Target, a SET domain-containing protein from Cyanophyceae (possibly one domain of it): MIEVKKILNKGRGIIATQDIPKGTLLEVAPVEIFPFEQKQSISETEVFKYYFVQLSEYGKSKDVKRYLIFGLASLCNHEKKPNARVEWIENEIGLWSHLIALKDINKGEEVTLFYTNIDEYINADKFV

Starting design, a 69-residue minibinder: SRARRERLIAQLRAGEITVAQFVERLPGAGDALEVYADQVGKDIADLNFSDEDVLNEFIVQVNLYNPDQ

Folding the sequences together gives this model.
């Protein structure tokens, strides 16, 4: 349903390969958790570009865990009005990410997220 | 303006205005509310702003969604 493509002036992004109805589960992927104590070290690597925070944690403190999704969701670009979201689901195996369509997504449309940690990227790069 | 946003947020936190009044008075807050509801996987009508965690998360979304320069 989704694939990686190079997007003009945006590097890599995620593109819908078919029409996708609102509410569709696009991807289930495993997640690695980085405690706050490791944040500085991973932020000095390329991992900085790809990790996530959870709003329920980030709303209370900036000293929060970072989450790396081993999936295509990590390559989604940011938009103010995105068409997808990530839900965090833990089971007996571990933590999983569910990439979910927020609205109907047409074939060829980019799949986008709102980055909860967008403030960390303001000085690094511009985002759409 | 930034001063208006900070004043309205303070009033909202203090319970002096409702979320509906806040959204009416602060441009872009309606869009931020829609994005917040989407991010937590709920309809706007199902959000309980008496829950301090919900209110705090929404305010964070407002600040992230529409930062003044």
């Amino acid at each position: 349903m989704i694939e990686v493509k190079k997007i003009l002036n945006k590097g890599r992004g995620i593109i819908a390969t078919q029409d996708i109805p609102k509410g569709t589960l696009l991807e289930v992927a495993p997640v690695e958790i980085f405690p706050f104590e490791q944040k500085q070290s991973i932020s000095e690597t390329e991992v900085f570009k790809y990790y996530f925070v959870q709003l329920s944690e980030y709303g209370k403190s900036k000293d929060v865990k970072r989450y790396l999704i081993f999936g295509l969701a990590s390559l989604c670009n940011h938009e103010k009005k995105p068409n997808a979201r990530v839900e965090w689901i833990e089971n007996e195996i571990g933590l999983w990410s569910h990439l979910i369509a927020l609205k109907d997504i047409n074939k060829g449309e980019e799949v986008t997220l709102f980055y909860t940690n967008i403030d960390e990227y303001i000085n690094a790069d511009k985002f759409v | 303006s930034r001063a208006r946003r900070e004043r309205l947020i303070a009033q909202l936190r203090a319970g002096e205005i409702t979320v509906a009044q806040f959204v009416e008075r602060l441009p872009g807050a309606g869009d931020a509310l829609e994005v917040y509801a989407d991010q937590v996987g709920k309809d706007i009508a199902d959000l309980n702003f008496s829950d301090e965690d919900v209110l705090n998360e929404f305010i964070v979304q407002v600040n992230l969604y529409n930062p003044d320069q």

The site combines hydrophobic residues, including target L55, L102, F114 and I118, with the target lysines K60, K80 and K81. The binder meets it with helices 3 and 4. All structures and binding outcomes here are computed by a structure prediction model, not measured. Each mutant carries changes to the binder and is compared with the parent sequence, the best design so far.

Binder E57, on helix 4, rests against target L55. What does E57Y do?

Prediction: Predicted affinity falls sharply, and the mutant has no reliable pose. An aromatic ring might seem a natural partner for leucine, but its bulk or the lost charge may be costly.

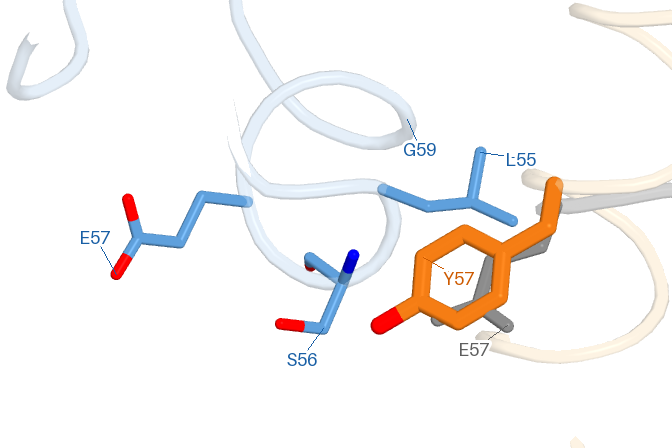
E57Y near target L55, S56, E57 and G59, with the old side chain gray, the new one orange and target residues blue. Only one of the repeated predictions is pictured each time, with dashes for its possible hydrogen bonds; the text goes by what most predictions agree on, which may be fewer bonds.

Binder Q39, on helix 3, grazes target P82, A84, R85, L102 and F114. What if Q39L accompanies E57A, which shortens the side chain beside target L55?

Prediction: Predicted binding is much weaker, and the binder's placement becomes uncertain. Both changes remove polar groups, and their effects cannot be separated.

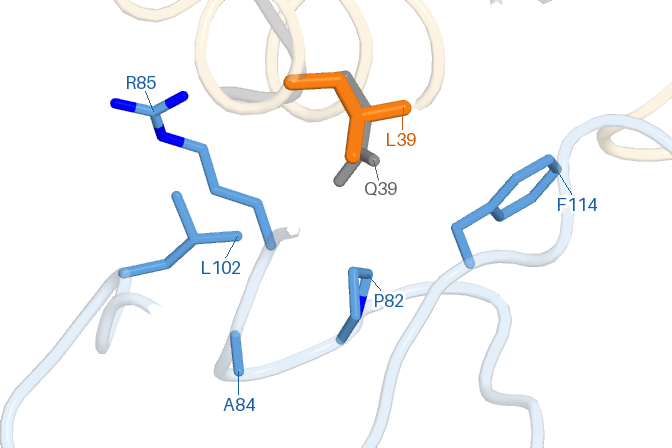
Q39L among target P82, A84, R85, L102 and F114.

Binder D31, on helix 3, forms a salt bridge with target K81, while binder V60, on helix 4, touches target L55 and G59. How do D31L and V60T fare together?

Prediction: The pair is expected to reduce affinity greatly, and no dependable complex emerges. Leucine cannot form the salt bridge, and threonine brings a hydroxyl to a nonpolar contact. Either could be responsible.

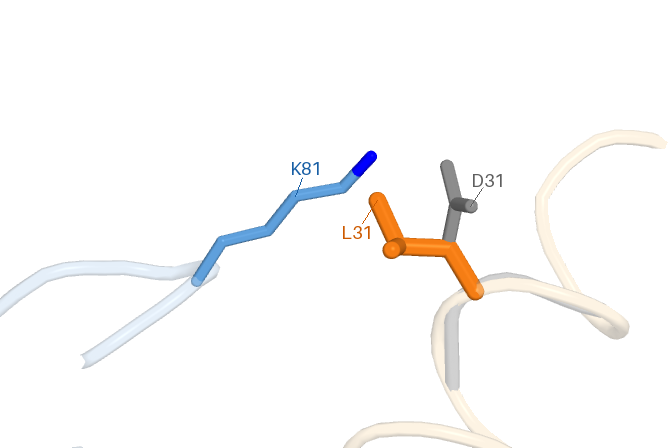
D31L beside target K81, with the mutant laid onto the parent's pose.

Binder Y65, on helix 4, lies against target K80 and F114. What follows from Y65W?

Prediction: Predicted affinity is essentially unchanged, so the parent sequence stays. Tryptophan keeps both contacts and also reaches target K81. The position appears to have room for a larger ring without benefiting from it.

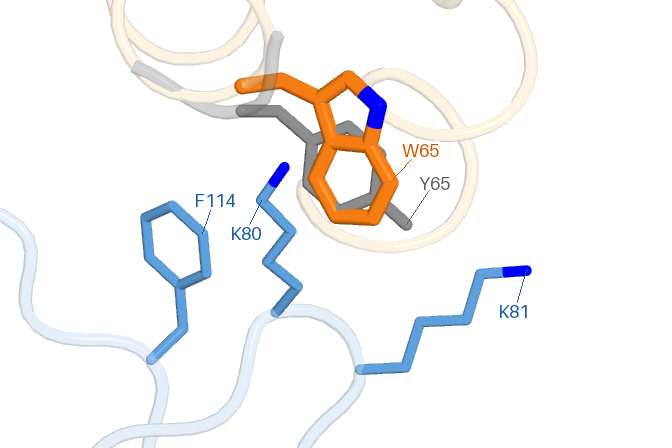
Y65W with target K80, K81 and F114.

What happens when V60A and Y65A trim the side chains that meet target L55 and G59, and target K80 and F114, respectively?

Prediction: There is a large decrease in predicted affinity, with no convincing pose. Two alanines probably leave helix 4 too little surface to bury, though the share of each is unknown.

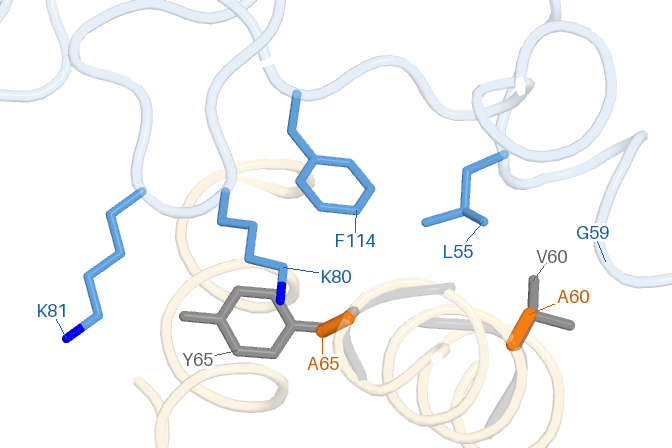
V60A and Y65A overlaid on the parent's pose, near target L55, G59, K80, K81 and F114.

D31V replaces the salt-bridge partner of target K81, and E57Y replaces a neighbour of target L55. What is their joint effect?

Prediction: Predicted affinity is far lower, and the binder cannot be placed reliably. E57Y had this effect alone, so the mutant says little about valine at position 31.

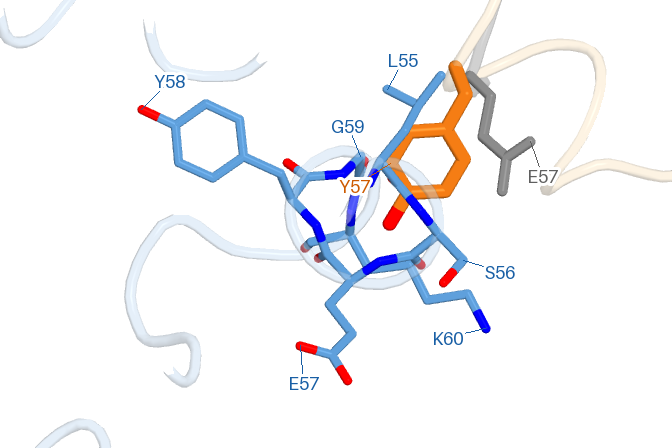
E57Y overlaid on the parent's pose, alongside target residues L55 through K60.

Binder D38, on helix 3, contacts target L102. How does D38W compare?

Prediction: Predicted binding is far weaker, and the pose is uncertain. Tryptophan may be too large, or the acid may matter because target R85 and K103 make the neighbourhood positive.

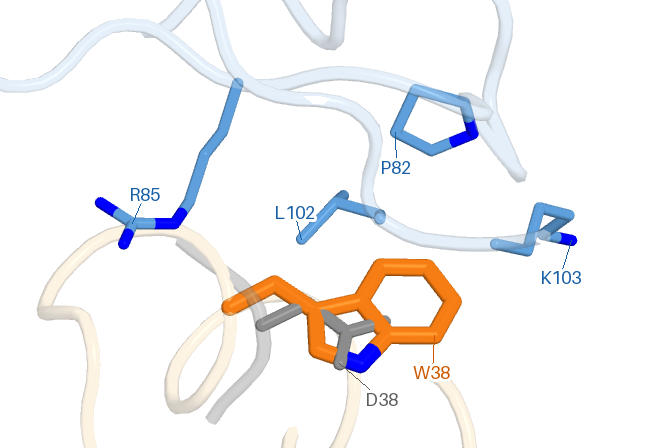
D38W near target P82, R85, L102 and K103.

Suppose E57L puts a leucine where the binder's glutamate touches target L55. What results?

Prediction: Predicted affinity decreases steeply, leaving no trustworthy contacts to inspect. Leucine is smaller than tyrosine, so aromatic bulk alone is unlikely to explain this position's sensitivity.

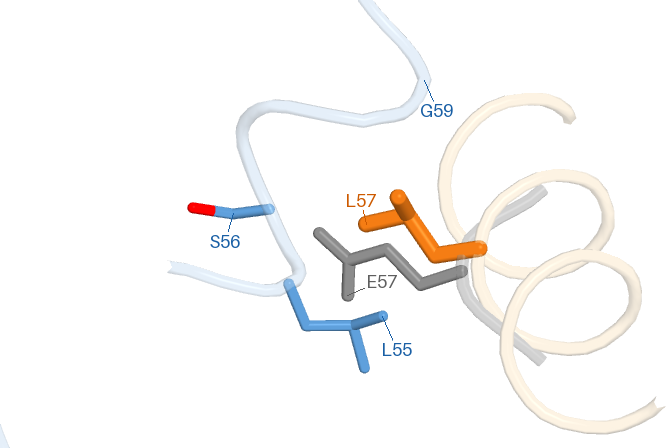
E57L beside target L55, S56 and G59.

Binder V35, on helix 3, sits against target F114. What does V35Y bring?

Prediction: Predicted affinity falls, though less than for D38W, and no clear pose is found. Aromatic rings can stack, but a space suited to valine may not accommodate tyrosine.

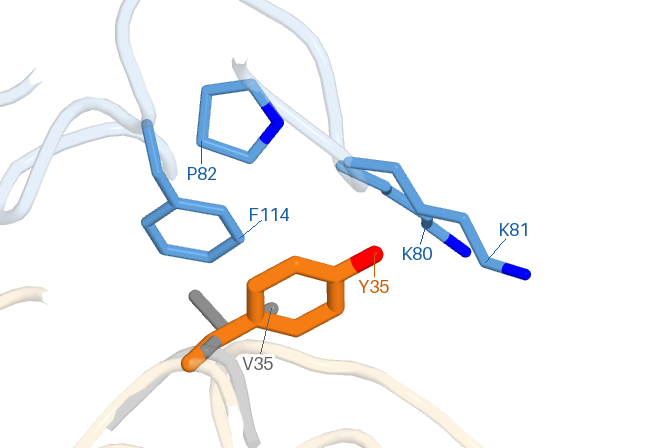
V35Y with target K80, K81, P82 and F114.

E57I swaps the glutamate next to target L55 for a side chain that branches near the backbone. How does this mutant fare?

Prediction: The change is expected to reduce affinity severely, and the binding geometry is unresolved. Three different hydrophobic replacements have now done this alone, suggesting that glutamate's charge or polarity matters, although its contact with target L55 does not explain why.

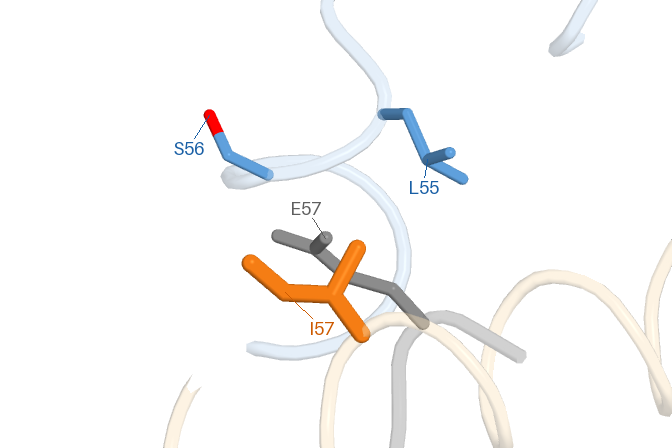
E57I next to target L55 and S56.

Binder L64, on helix 4, nestles among target F114, T116, I118 and D119. What is the effect of L64Y?

Prediction: Predicted affinity is lower, with no well-defined pose. A long, flat ring ending in a hydroxyl probably fits this partly hydrophobic patch less well than leucine.

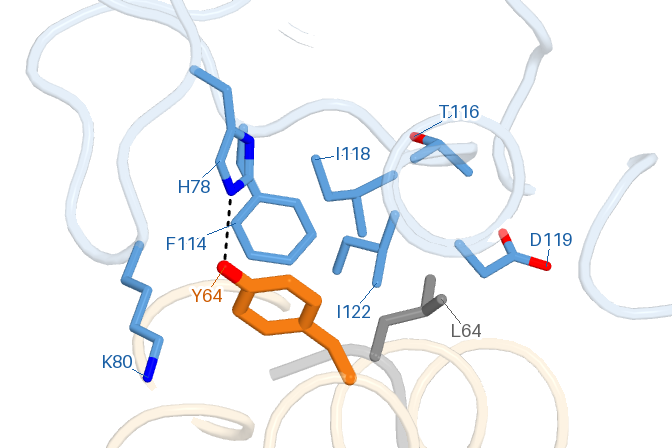
L64Y amid target H78, K80, F114, T116, I118, D119 and I122.

Binder P67, in the loop after helix 4, has no consistent contact with the target. Does P67L make a difference?

Prediction: Predicted affinity rises, and this mutant becomes the parent sequence. Binder L67 now lies against target D119. Leucine may extend the surface buried by binder L64, and removing proline may also free the backbone to approach the target.

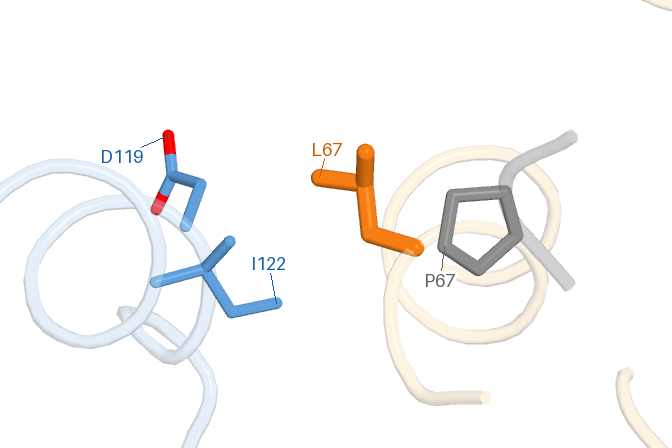
P67L with target D119 and I122.

In this parent sequence, binder D31 still pairs with target K81, and binder Y65 touches target K80. What do D31H and Y65F do together?

Prediction: Predicted binding is much weaker, without a reliable pose. Histidine lacks the negative charge, and phenylalanine lacks the hydroxyl. Since position 65 tolerated tryptophan, the lost salt bridge is the likelier cause, but this is not isolated.

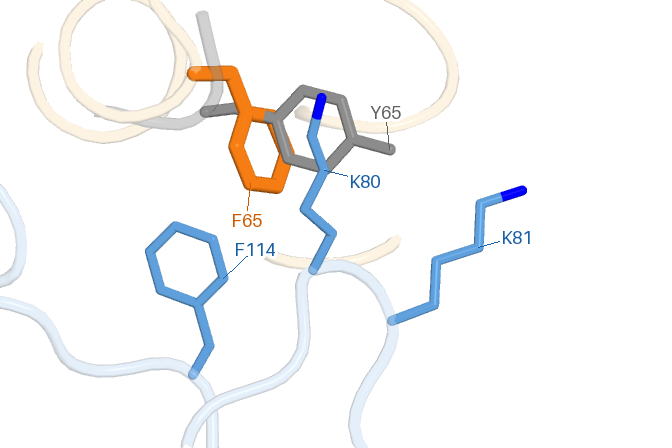
Y65F overlaid on the parent's pose, near target K80, K81 and F114.

Binder E57 now touches target L55 and S56, while binder L64 meets target F114, T116, I118 and D119. What comes of E57Q with L64K?

Prediction: Predicted affinity falls a long way, and the complex is poorly defined. Glutamine keeps glutamate's shape without its charge. Lysine could in principle pair with target D119, but brings a charge close to hydrophobic residues. Either change may be to blame.

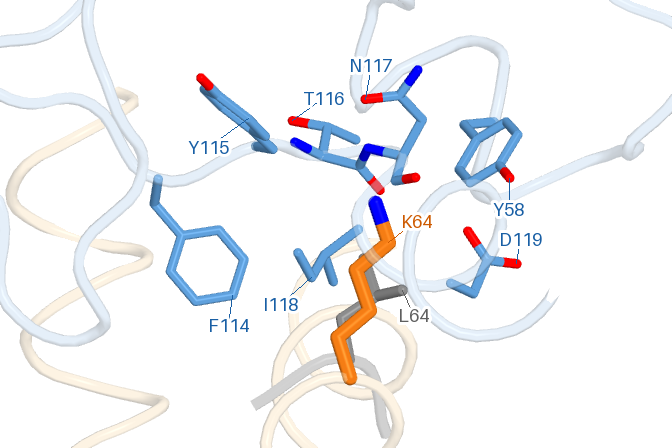
L64K overlaid on the parent's pose, with target Y58 and F114 through D119.

Binder N66, at the end of helix 4, makes no lasting target contact, and the binder's terminal Q69 only brushes target K80. What about N66L with Q69D?

Prediction: Predicted affinity increases greatly, and both changes join P67L in the parent sequence. Neither new residue touches the target consistently, so their contacts do not explain the gain. Leucine favors helices more than asparagine does and may steady helix 4, while aspartate may be attracted to nearby target lysines. Neither can be credited alone.

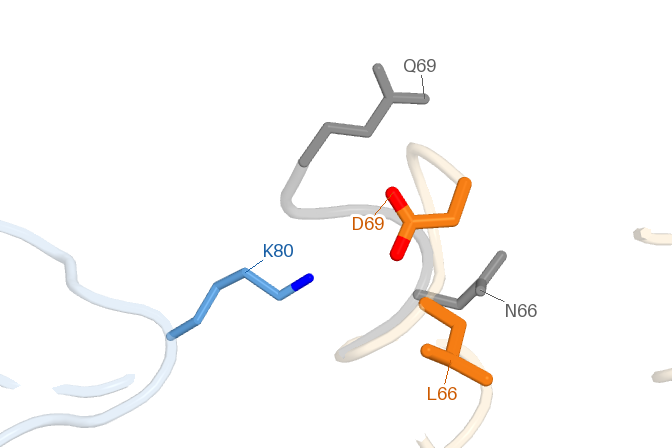
Q69D and N66L with target K80, the earlier binder laid onto the new pose.

D31P removes the acid paired with target K81, and D68S alters a binder loop residue with no regular target partner. How does the combination fare?

Prediction: Predicted affinity is much lower. Binder P31 has no stable contact, and binder S68 only skims target H78 and K80. Elsewhere, binder N56 gains a hydrogen bond to the backbone of target Y58, which binder V60 now also touches. These additions apparently cannot offset the damage, which may come from the lost salt bridge, proline straining helix 3, or the lost loop charge.

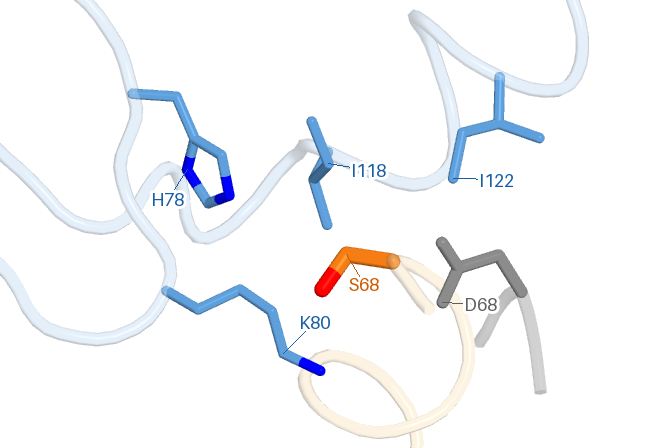
D68S with target H78, K80, I118 and I122, the earlier binder laid onto the new pose.

Binder L64 contacts target F114, T116, I118 and D119. Binder Y65 touches target K80 and F114, and now has a backbone hydrogen bond with that lysine. What do L64T and Y65W yield?

Prediction: Predicted binding is weaker. Binder W65 preserves the tyrosine's interactions and adds target K81, but binder T64 retains only target F114 and I118. Because Y65W alone was neutral in an earlier parent sequence, the smaller, more polar threonine is the probable cause.

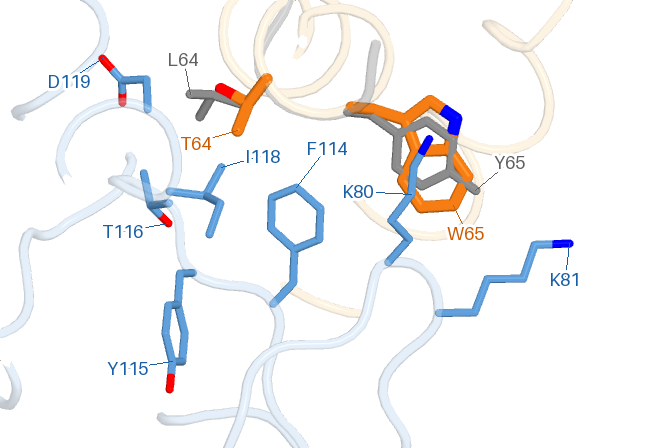
L64T and Y65W among target K80, K81, F114, Y115, T116, I118 and D119.

D38R reverses the charge of the binder residue lying against target L102. What is the result?

Prediction: Predicted affinity decreases sharply. Arginine still touches target L102, so that contact does not explain the loss. Together with D38W, this suggests a need for a short or acidic side chain near the target's positive residues.

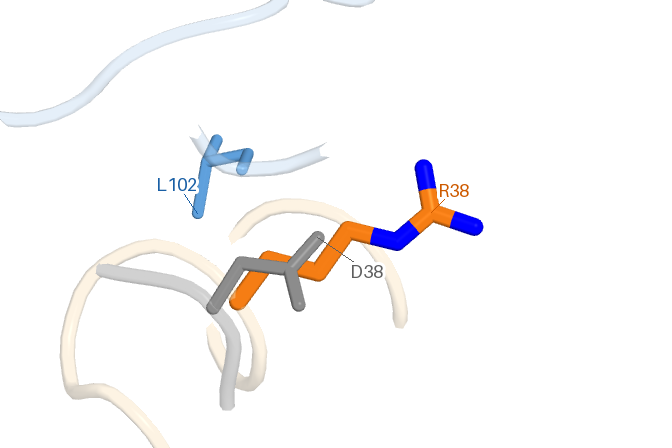
D38R beside target L102.

The best design overall carries P67L, N66L and Q69D, and its predicted affinity is far higher than that of the starting design: SRARRERLIAQLRAGEITVAQFVERLPGAGDALEVYADQVGKDIADLNFSDEDVLNEFIVQVNLYLLDD

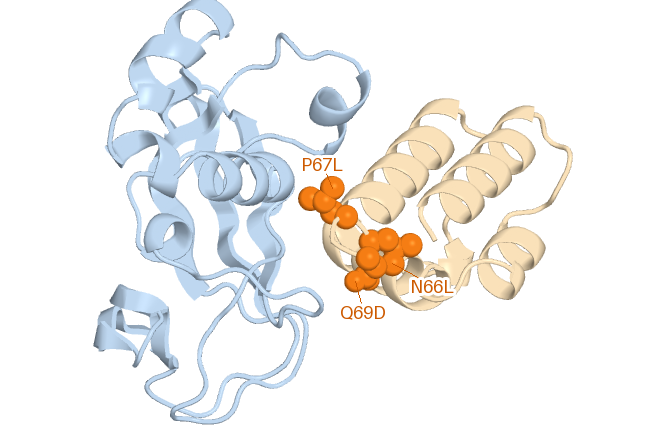
The final complex, with the target pale blue, the binder pale orange and side chains that differ from the start as orange spheres.

The predictions favor a binder that keeps the interface residues of helices 3 and 4. In the confidently modelled final complex, binder V35, Q61, L64 and Y65 gather around target F114, while binder Y36, E57 and V60 cover target L55. Binder D31 and D53 form salt bridges with target K81 and K60, and binder Q39 and Y65 make backbone hydrogen bonds with target R85 and K80.

On the binder, the predictions favor acids at 38 and 57, compact valine at 35, leucine at 64, and tyrosine or tryptophan at 65. D31 and V60 also look worth keeping, although they were only changed alongside other residues, and Y36, D53 and Q61 are untested. The changes to avoid are hydrophobic replacements at 57, tryptophan or arginine at 38, and tyrosine at 35 or 64. The gains in predicted affinity come from the binder's C-terminal end: leucine at 67, which reaches target D119 and I122 in the final design, and the combination of L66 and D69, which seems to act indirectly.